# A nanobody interface with ribonuclease VapC

The target was ribonuclease VapC from Verrucomicrobiota.

Target sequence: MKYLLDVNVLVAWGWADHAEHDRVARWIGGVRRKGGTVLLTSAVPQLGFVRVSVQRTGGQVSPEAAGRVLAGMLRSLAGGHEFLPDDQEASQWPEWCQSAARTTDAHLIALAKAHGAELATLDQGIPGACVIP

Starting nanobody, numbered sequentially rather than by an antibody scheme: QVQLQESGGGLVQAGGSLRLSCAVSGITVKSADMYWYRQAPGKQRELVAIINGFDVTIYADSAKGRFTISRDNTKNTVYLQMDNLKPEDTAVYYCNAAGGGSKYWGQGTQVTVSS

Predicted starting complex, target first:
């Protein structure tokens, strides 16, 4: 099973002071125990992790430091992580994507589906996504 | 109930070293984000160091190269090794733990660096 990790999942996983940290950490541990699971990241969620980590700390965490946290997160997955290059064009959009706030969500769900993966997210408003329980 | 107890502060001459300890109960330090802050008289509390749940260490510019944050999971304790201390490092140092959306503070330990 393949899961593309959304920005909100990465942020909650990477920082223990996030309200959803325990929920996401538990889910990641659970799916990793299932043999054959691959956790995917891509450029947009990784960039989002860095941006949000800098923003949420008022800049006390630099982009360089956030990048090191991201690297540590991915190393903890060992061989259970793959980087997915973003091959999805932004020229076509699903009918449910009607606002600027939904454009990243729509892009990531399309990227995940094109590669036989589900988008793992904390956002219940994304059609076809895997909402972490 | 979560409790954090700092120790190891004191008076030291410039150029000297101190190791601060933060004994933690009620949560496990292994996967927590652990912080050291400091507050000098008349100044705002400022970040000194972080050890993230993935063992990534992050330092304020004033601490880089001189201070080292670490943890001992068997003692459930976090340390701040402070080397080459300067008078401007004089402050009350606070340990802080973050987990499950909550933040917990210790009462602080005084560090005084004489010139």

All structures and binding outcomes described here were computed, and none was measured.

## CDR1 and CDR2 against the target's loop and helices

The first design changed the nanobody from D to M at position 33, in CDR1, and from F to Y at position 54, in CDR2. The pair was predicted to diminish binding greatly. In the starting complex, binder D33 lay against target A16 and hydrogen-bonded to its backbone, while binder F54 nestled among the target's helical residues W13, G14, G72, M73 and S76. The variant could not be placed reliably on the target. Methionine lacks the carboxylate of aspartate, and tyrosine adds a hydroxyl that needs room and a polar partner, so either could have been responsible.

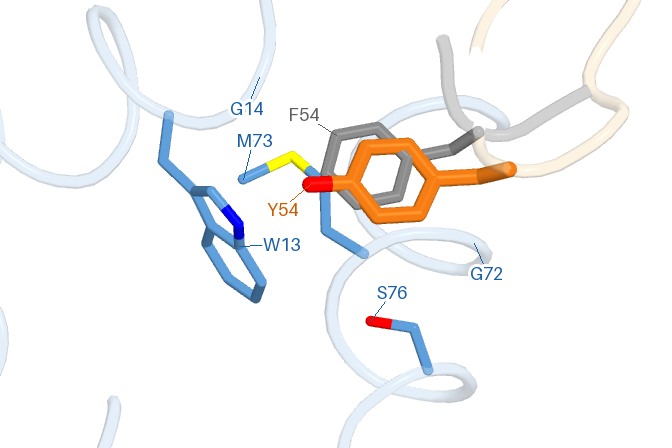
F to Y at position 54, with the old side chain in gray, the new one in orange, and target W13, G14, G72, M73 and S76 in blue. Throughout, dashed lines are the polar contacts of just the one model drawn; the description keeps to bonds found in a majority of the models.

Again from the starting sequence, the next design combined S to I at position 31 and D to Y at position 33, both in CDR1, with V to E at position 56 in CDR2. It was computed to be strongly unfavorable. Binder S31 had only grazed target A16, but D33 had supplied its hydrogen bond, and V56 had rested on target R68 and V69. No dependable binding mode emerged. A bulky ring at 33 or a charge beside the nonpolar V69 might have been costly, though their effects could not be separated.

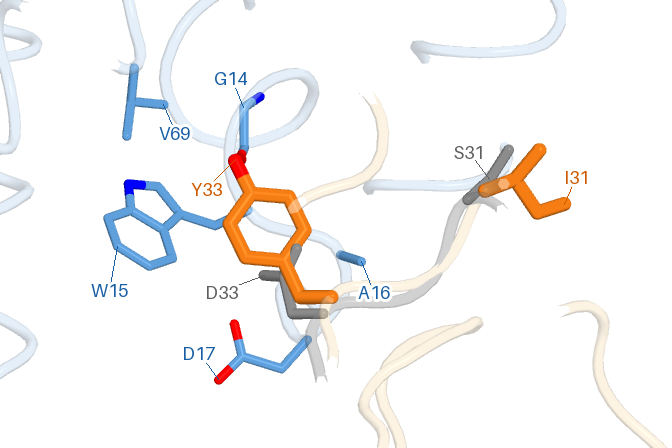
D to Y at position 33 and S to I at position 31, with target G14, W15, A16, D17 and V69.

On its own, V to Y at position 56 was predicted to diminish binding sharply. The compact valine had fitted against R68 and V69 on a target helix, whereas the tyrosine variant had no well-defined position on the target. The site plausibly had too little room for a large ring.

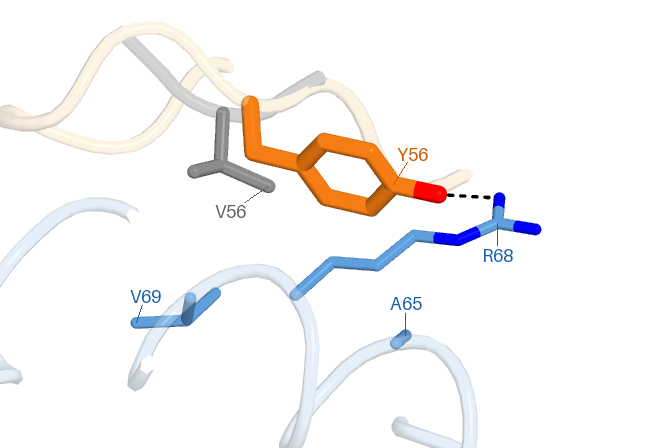
V to Y at position 56, beside target A65, R68 and V69.

Another single substitution, D to L at position 33, was computed to be highly unfavorable. Aspartate had sat near the similarly charged target D17, and leucine removed that repulsion while making contact with target W15 and D17. However, the hydrogen bond to A16 disappeared, and binder N52 lost both its hydrogen bond to target G14 and its contact with V69. The new packing apparently could not replace a polar anchor.

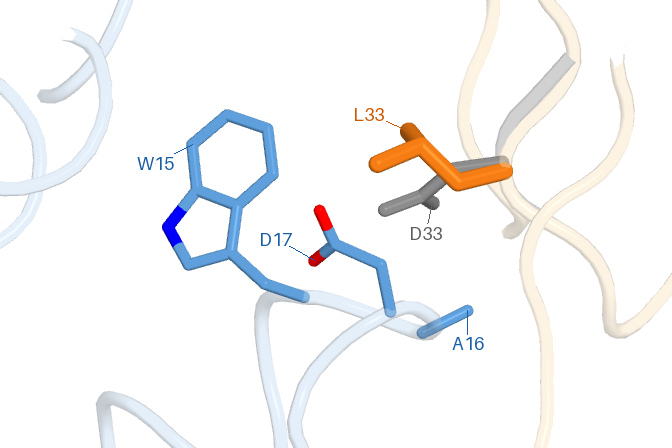
D to L at position 33, with target W15, A16 and D17.

Pairing F to V at position 54 with G to K at position 101, in CDR3, was predicted to diminish binding severely. Binder G101 had lightly touched target A16, D17 and H18, and the variant gave no trustworthy complex to inspect. Valine may have been too small to cover the helical patch under F54, or lysine may have crowded the target loop. The starting nanobody remained the best design so far.

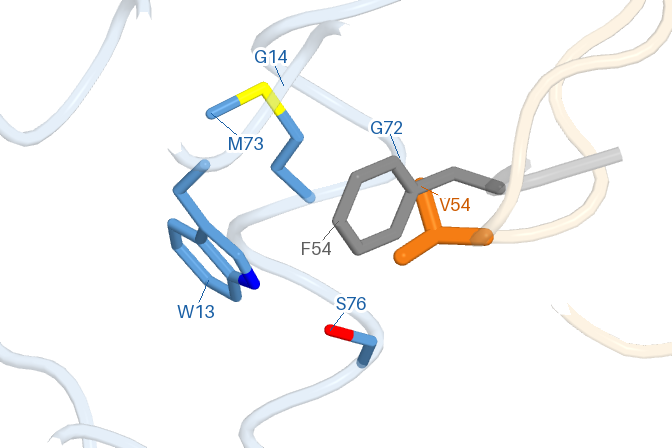
F to V at position 54, among target W13, G14, G72, M73 and S76.

## CDR1 and the base of CDR2

With S to R at position 31, predicted binding was essentially unchanged. Serine's faint contact with target A16 gave way to an arginine with no lasting partner. Elsewhere, binder K103 gained a salt bridge to target D17, but this brought no net advantage, and the substitution was not kept.

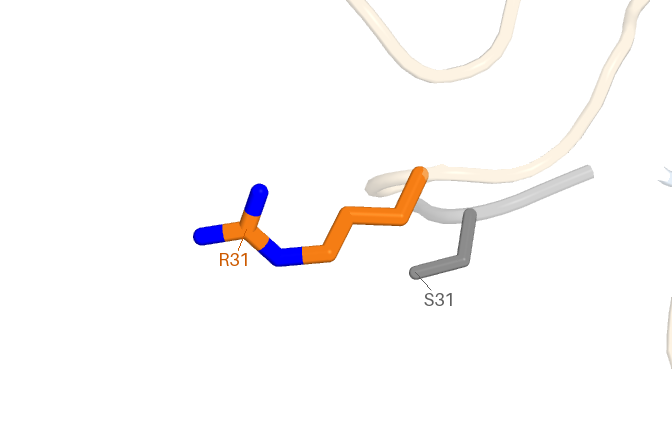
S to R at position 31, with no target residue near enough to be drawn.

The design carrying I to T at position 50, in CDR2, was computed to be unfavorable. Isoleucine had only brushed target V61, and threonine made no consistent contact with the target. Binder I58 also lost its packing against V61, which suggested that I50 helped support a neighboring hydrophobic contact.

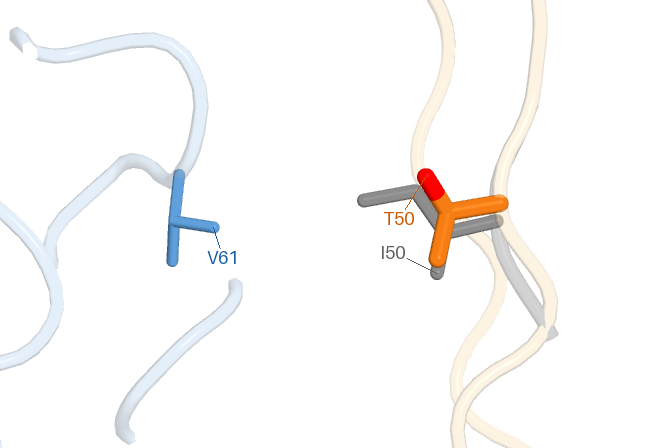
I to T at position 50, near target V61.

Next came D to V at position 33, which was predicted to diminish binding greatly. No reliable arrangement of the complex was found. Like leucine, valine has no side-chain atom that can accept a hydrogen bond from the backbone of target A16. That both fared poorly despite their different sizes pointed to a need for aspartate's polar chemistry. The starting sequence was still the best design so far.

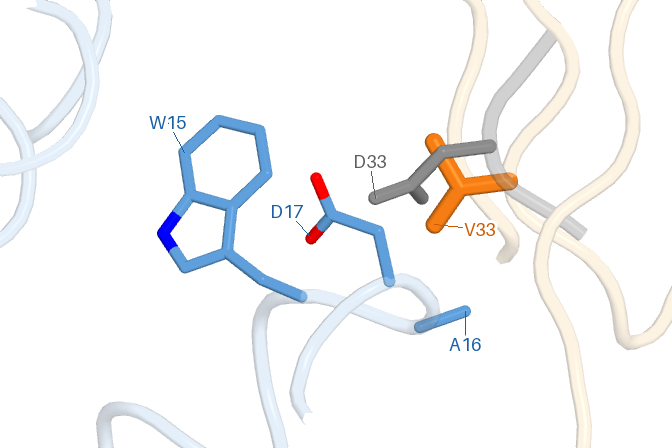
D to V at position 33, alongside target W15, A16 and D17.

## The CDR2 and CDR3 contact surfaces

A design joining T to E at position 57, in CDR2, with G to A at position 99, in CDR3, was computed to be favorable. Local contacts hardly changed: binder residue 57 kept its backbone hydrogen bond to target R68, and residue 99 still skimmed target A16. Elsewhere, binder G101 gained a backbone-to-backbone hydrogen bond with A16, and K103 formed a salt bridge with target D17. Alanine may have steadied CDR3, since it is less flexible than glycine, and glutamate may have complemented the positive charge of R68. Neither was tested alone, and both were carried forward in the new best design so far.

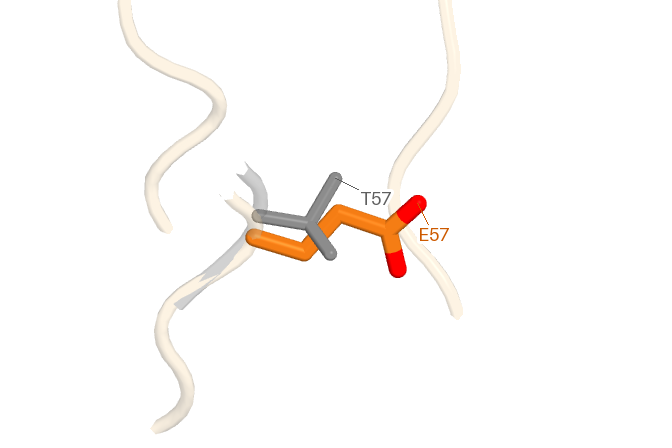
T to E at position 57, with no target residue close enough to be shown.

On that background, F to I at position 54, I to Y at position 58 and G to W at position 100 together left predicted binding about the same. The nanobody shifted on the target. Binder I54 retained only W13 and M73 from the phenylalanine's patch, while Y58 extended beyond isoleucine's contact with target A65 to lie against E64 and R68 and hydrogen-bond to E64. Binder G100 had by now formed a backbone hydrogen bond with target A16, but W100 merely grazed D17.

In the shifted complex, binder D33 and N52 gained packing against target W15, and D33 bonded to the backbone of D17. In exchange, N52 lost contact with target V69, and binder V56 and E57 lost their interactions with R68. Gains and losses seemed to cancel, and these substitutions were not retained.

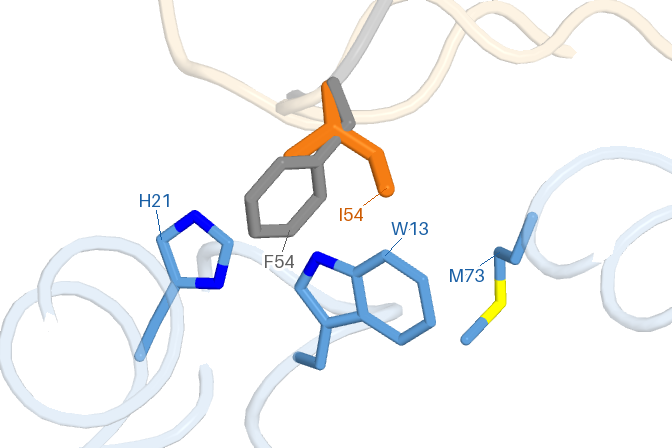
F to I at position 54, with the old binder laid onto the new pose and target W13, H21 and M73 drawn.

Changing G to I at position 53, in CDR2, was computed to be neutral. Glycine had made no persistent contact, and isoleucine reached target W13, A16 and H21 only lightly. There appeared to be room for a side chain here but little reward for this one, so G53 stayed.

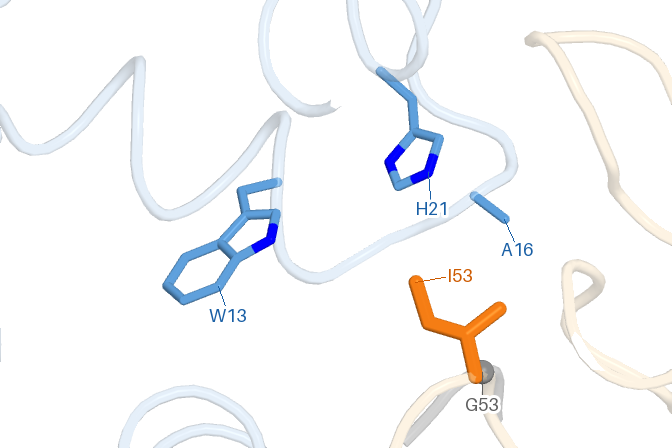
G to I at position 53, near target W13, A16 and H21.

The neighboring substitution, N to T at position 52, was predicted to boost binding. Asparagine had hydrogen-bonded to the backbone of target G14 and leaned on V69, whereas threonine made only glancing contact with W15 and V69. Those local losses did not explain the result. Binder A98 did gain packing against target A16, and D33 was no longer close to the negative charge of target D17, so the smaller residue may have let nearby loops settle differently. This became the best design so far.

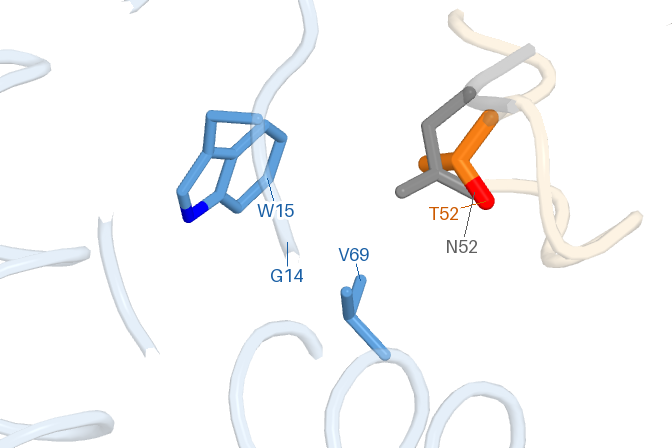
N to T at position 52, with target G14, W15 and V69.

## Around target A16, D17 and D22

Adding G to S at position 100, in CDR3, was computed to be favorable. Serine preserved the main-chain hydrogen bond with target A16 and added one to target D22, on a helix. A small hydroxyl-bearing side chain suits a carboxylate partner, and the extra bond probably accounted for the gain. S100 joined E57, A99 and T52 in the best design so far.

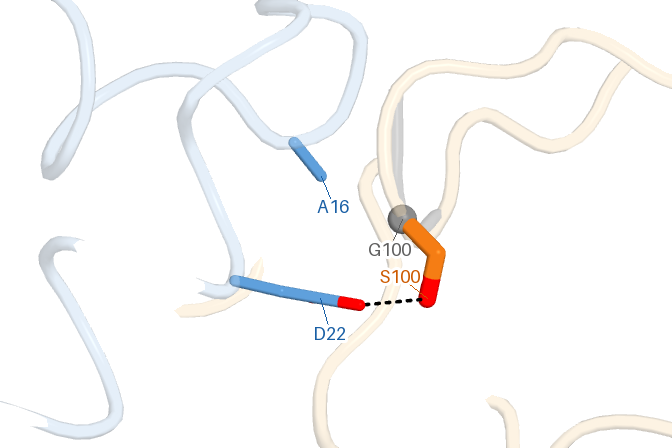
G to S at position 100, with target A16 and D22.

The following design combined D to E at position 33 with T to I at position 52, and was predicted to diminish binding steeply. Binder D33 had been bonded to target A16, and T52 had sat loosely by W15 and V69, but the variant could not be positioned with any certainty. Glutamate keeps the charge of aspartate, yet its extra length may have spoiled the hydrogen-bond geometry. The bulkier, nonpolar isoleucine could also have been at fault. Neither was kept.

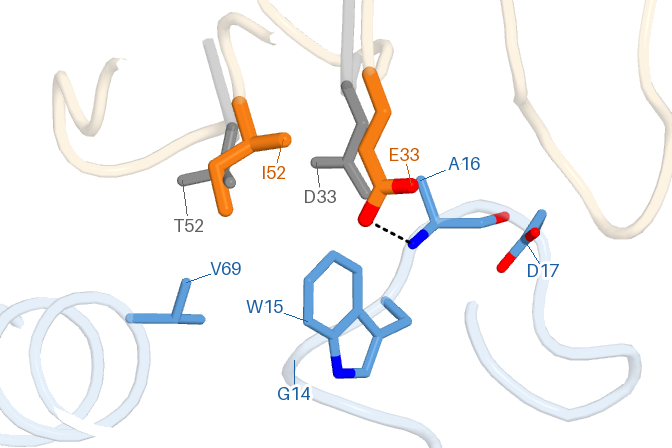
D to E at position 33 and T to I at position 52, with target G14, W15, A16, D17 and V69.

Within CDR3, A to G at position 98, S to H at position 100 and K to R at position 103 were together predicted to boost binding. G98 only brushed target A16 and D17, against which alanine had packed. H100 kept the hydrogen bonds to target A16 and D22 and also rested against D22. Binder K103 had at this stage touched target D17 without a salt bridge, whereas R103 both packed against it and paired with its charge.

Closer engagement of these acidic residues may have outweighed the reduced packing at 98 and the renewed proximity of binder D33 to target D17. No single substitution could be credited, and all three passed into the best design so far.

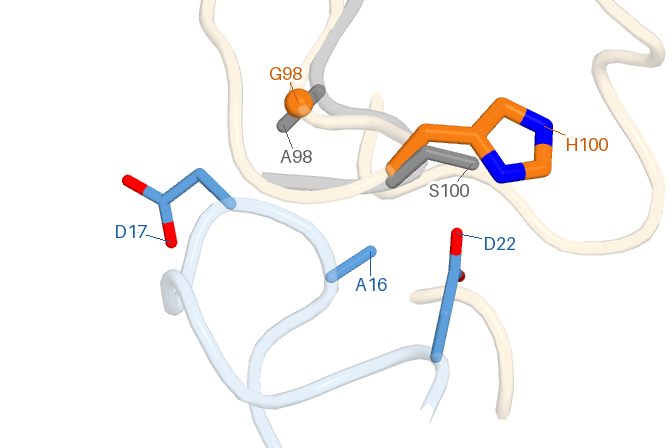
S to H at position 100 and A to G at position 98, with target A16, D17 and D22.

In CDR1, a design with S to H at position 31, D to G at position 33 and Y to F at position 35 was computed to be very unfavorable. H31 touched target A16 as lightly as serine had, and F35 lost tyrosine's slight contact with target W15. G33 gave up the hydrogen bond and close packing with A16. That loss was the likeliest cause, given the single substitutions at 33, although the other changes may have contributed. The design was set aside.

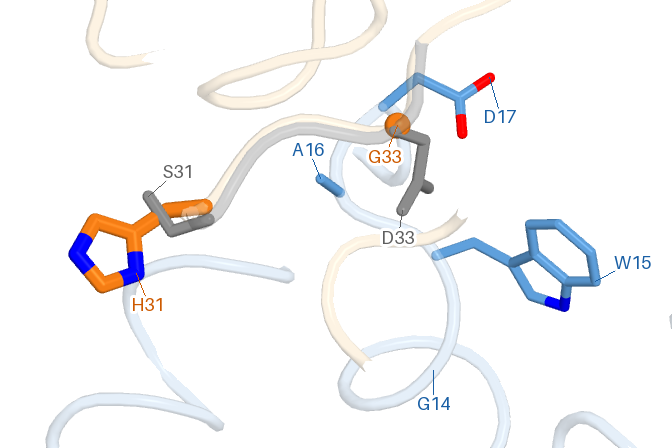
D to G at position 33 and S to H at position 31, with target G14, W15, A16 and D17.

## Hydrophobic packing on the target helices

Substituting F to L at position 54 and I to L at position 58 was predicted to diminish binding. Binder L54 still met target M73 and S76 but no longer covered W13, G14 or G72. L58 kept target A65 and traded V61 for V69. Both positions stayed hydrophobic, so shape probably mattered, whether the broad ring at 54, the branching at 58 or both. Neither substitution was adopted.

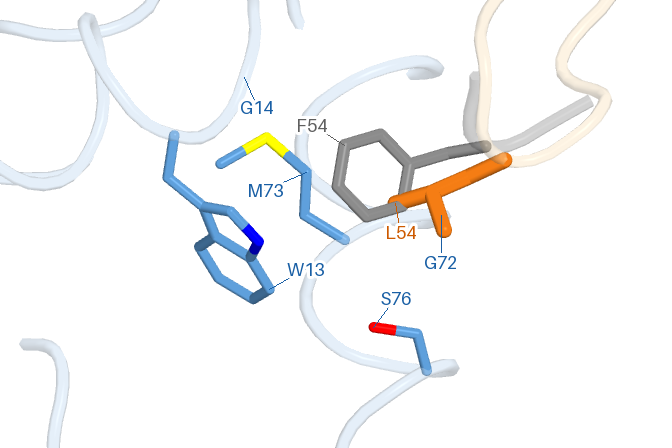
F to L at position 54, with target W13, G14, G72, M73 and S76.

## The interface as a whole

The best design overall carried N to T at position 52, T to E at position 57, A to G at position 98, G to A at position 99, G to H at position 100 and K to R at position 103. It was computed to be far more favorable than the starting nanobody, and its interface was predicted with confidence.

Final sequence: QVQLQESGGGLVQAGGSLRLSCAVSGITVKSADMYWYRQAPGKQRELVAIITGFDVEIYADSAKGRFTISRDNTKNTVYLQMDNLKPEDTAVYYCNAGAHGSRYWGQGTQVTVSS

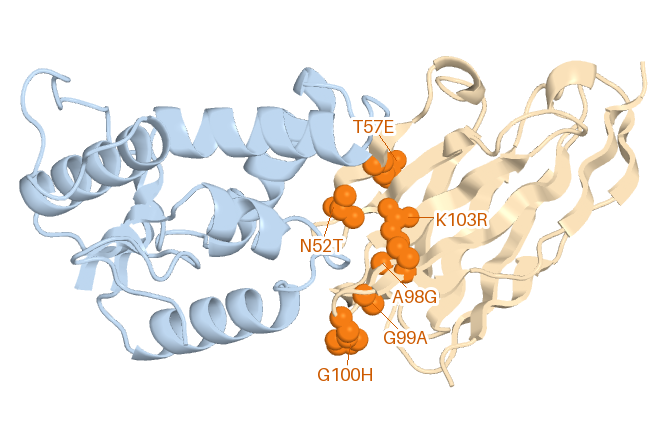
The whole final complex, with the target in pale blue, the binder in pale orange and the side chains that differ from the start as orange spheres.

The predictions favored a binder that met the target's A16 loop with hydrogen bonds and its helical surface with well-fitted nonpolar side chains. On the polar side, they favored a short aspartate at binder position 33, despite nearby target D17, and a CDR3 backbone that bonded to A16 through positions 100 and 101. They also favored serine or histidine at 100 to hydrogen-bond with target D22, and the best design placed a positive arginine at 103 against D17.

On the nonpolar side, the favored arrangement had an aromatic F54 over the W13 and M73 patch, a compact V56 against R68 and V69, I58 against V61 and A65, and framework L47 against target Q60. Threonine was preferred to asparagine at 52, and E57 held target R68 through a backbone hydrogen bond.

The clearest things to avoid were a hydrophobic replacement for D33, a large ring at 56 and a smaller polar residue at 50. Replacing F54 never improved predicted binding, although it was only tried alongside other substitutions, and extra bulk at 31 or 53 brought no predicted benefit on its own.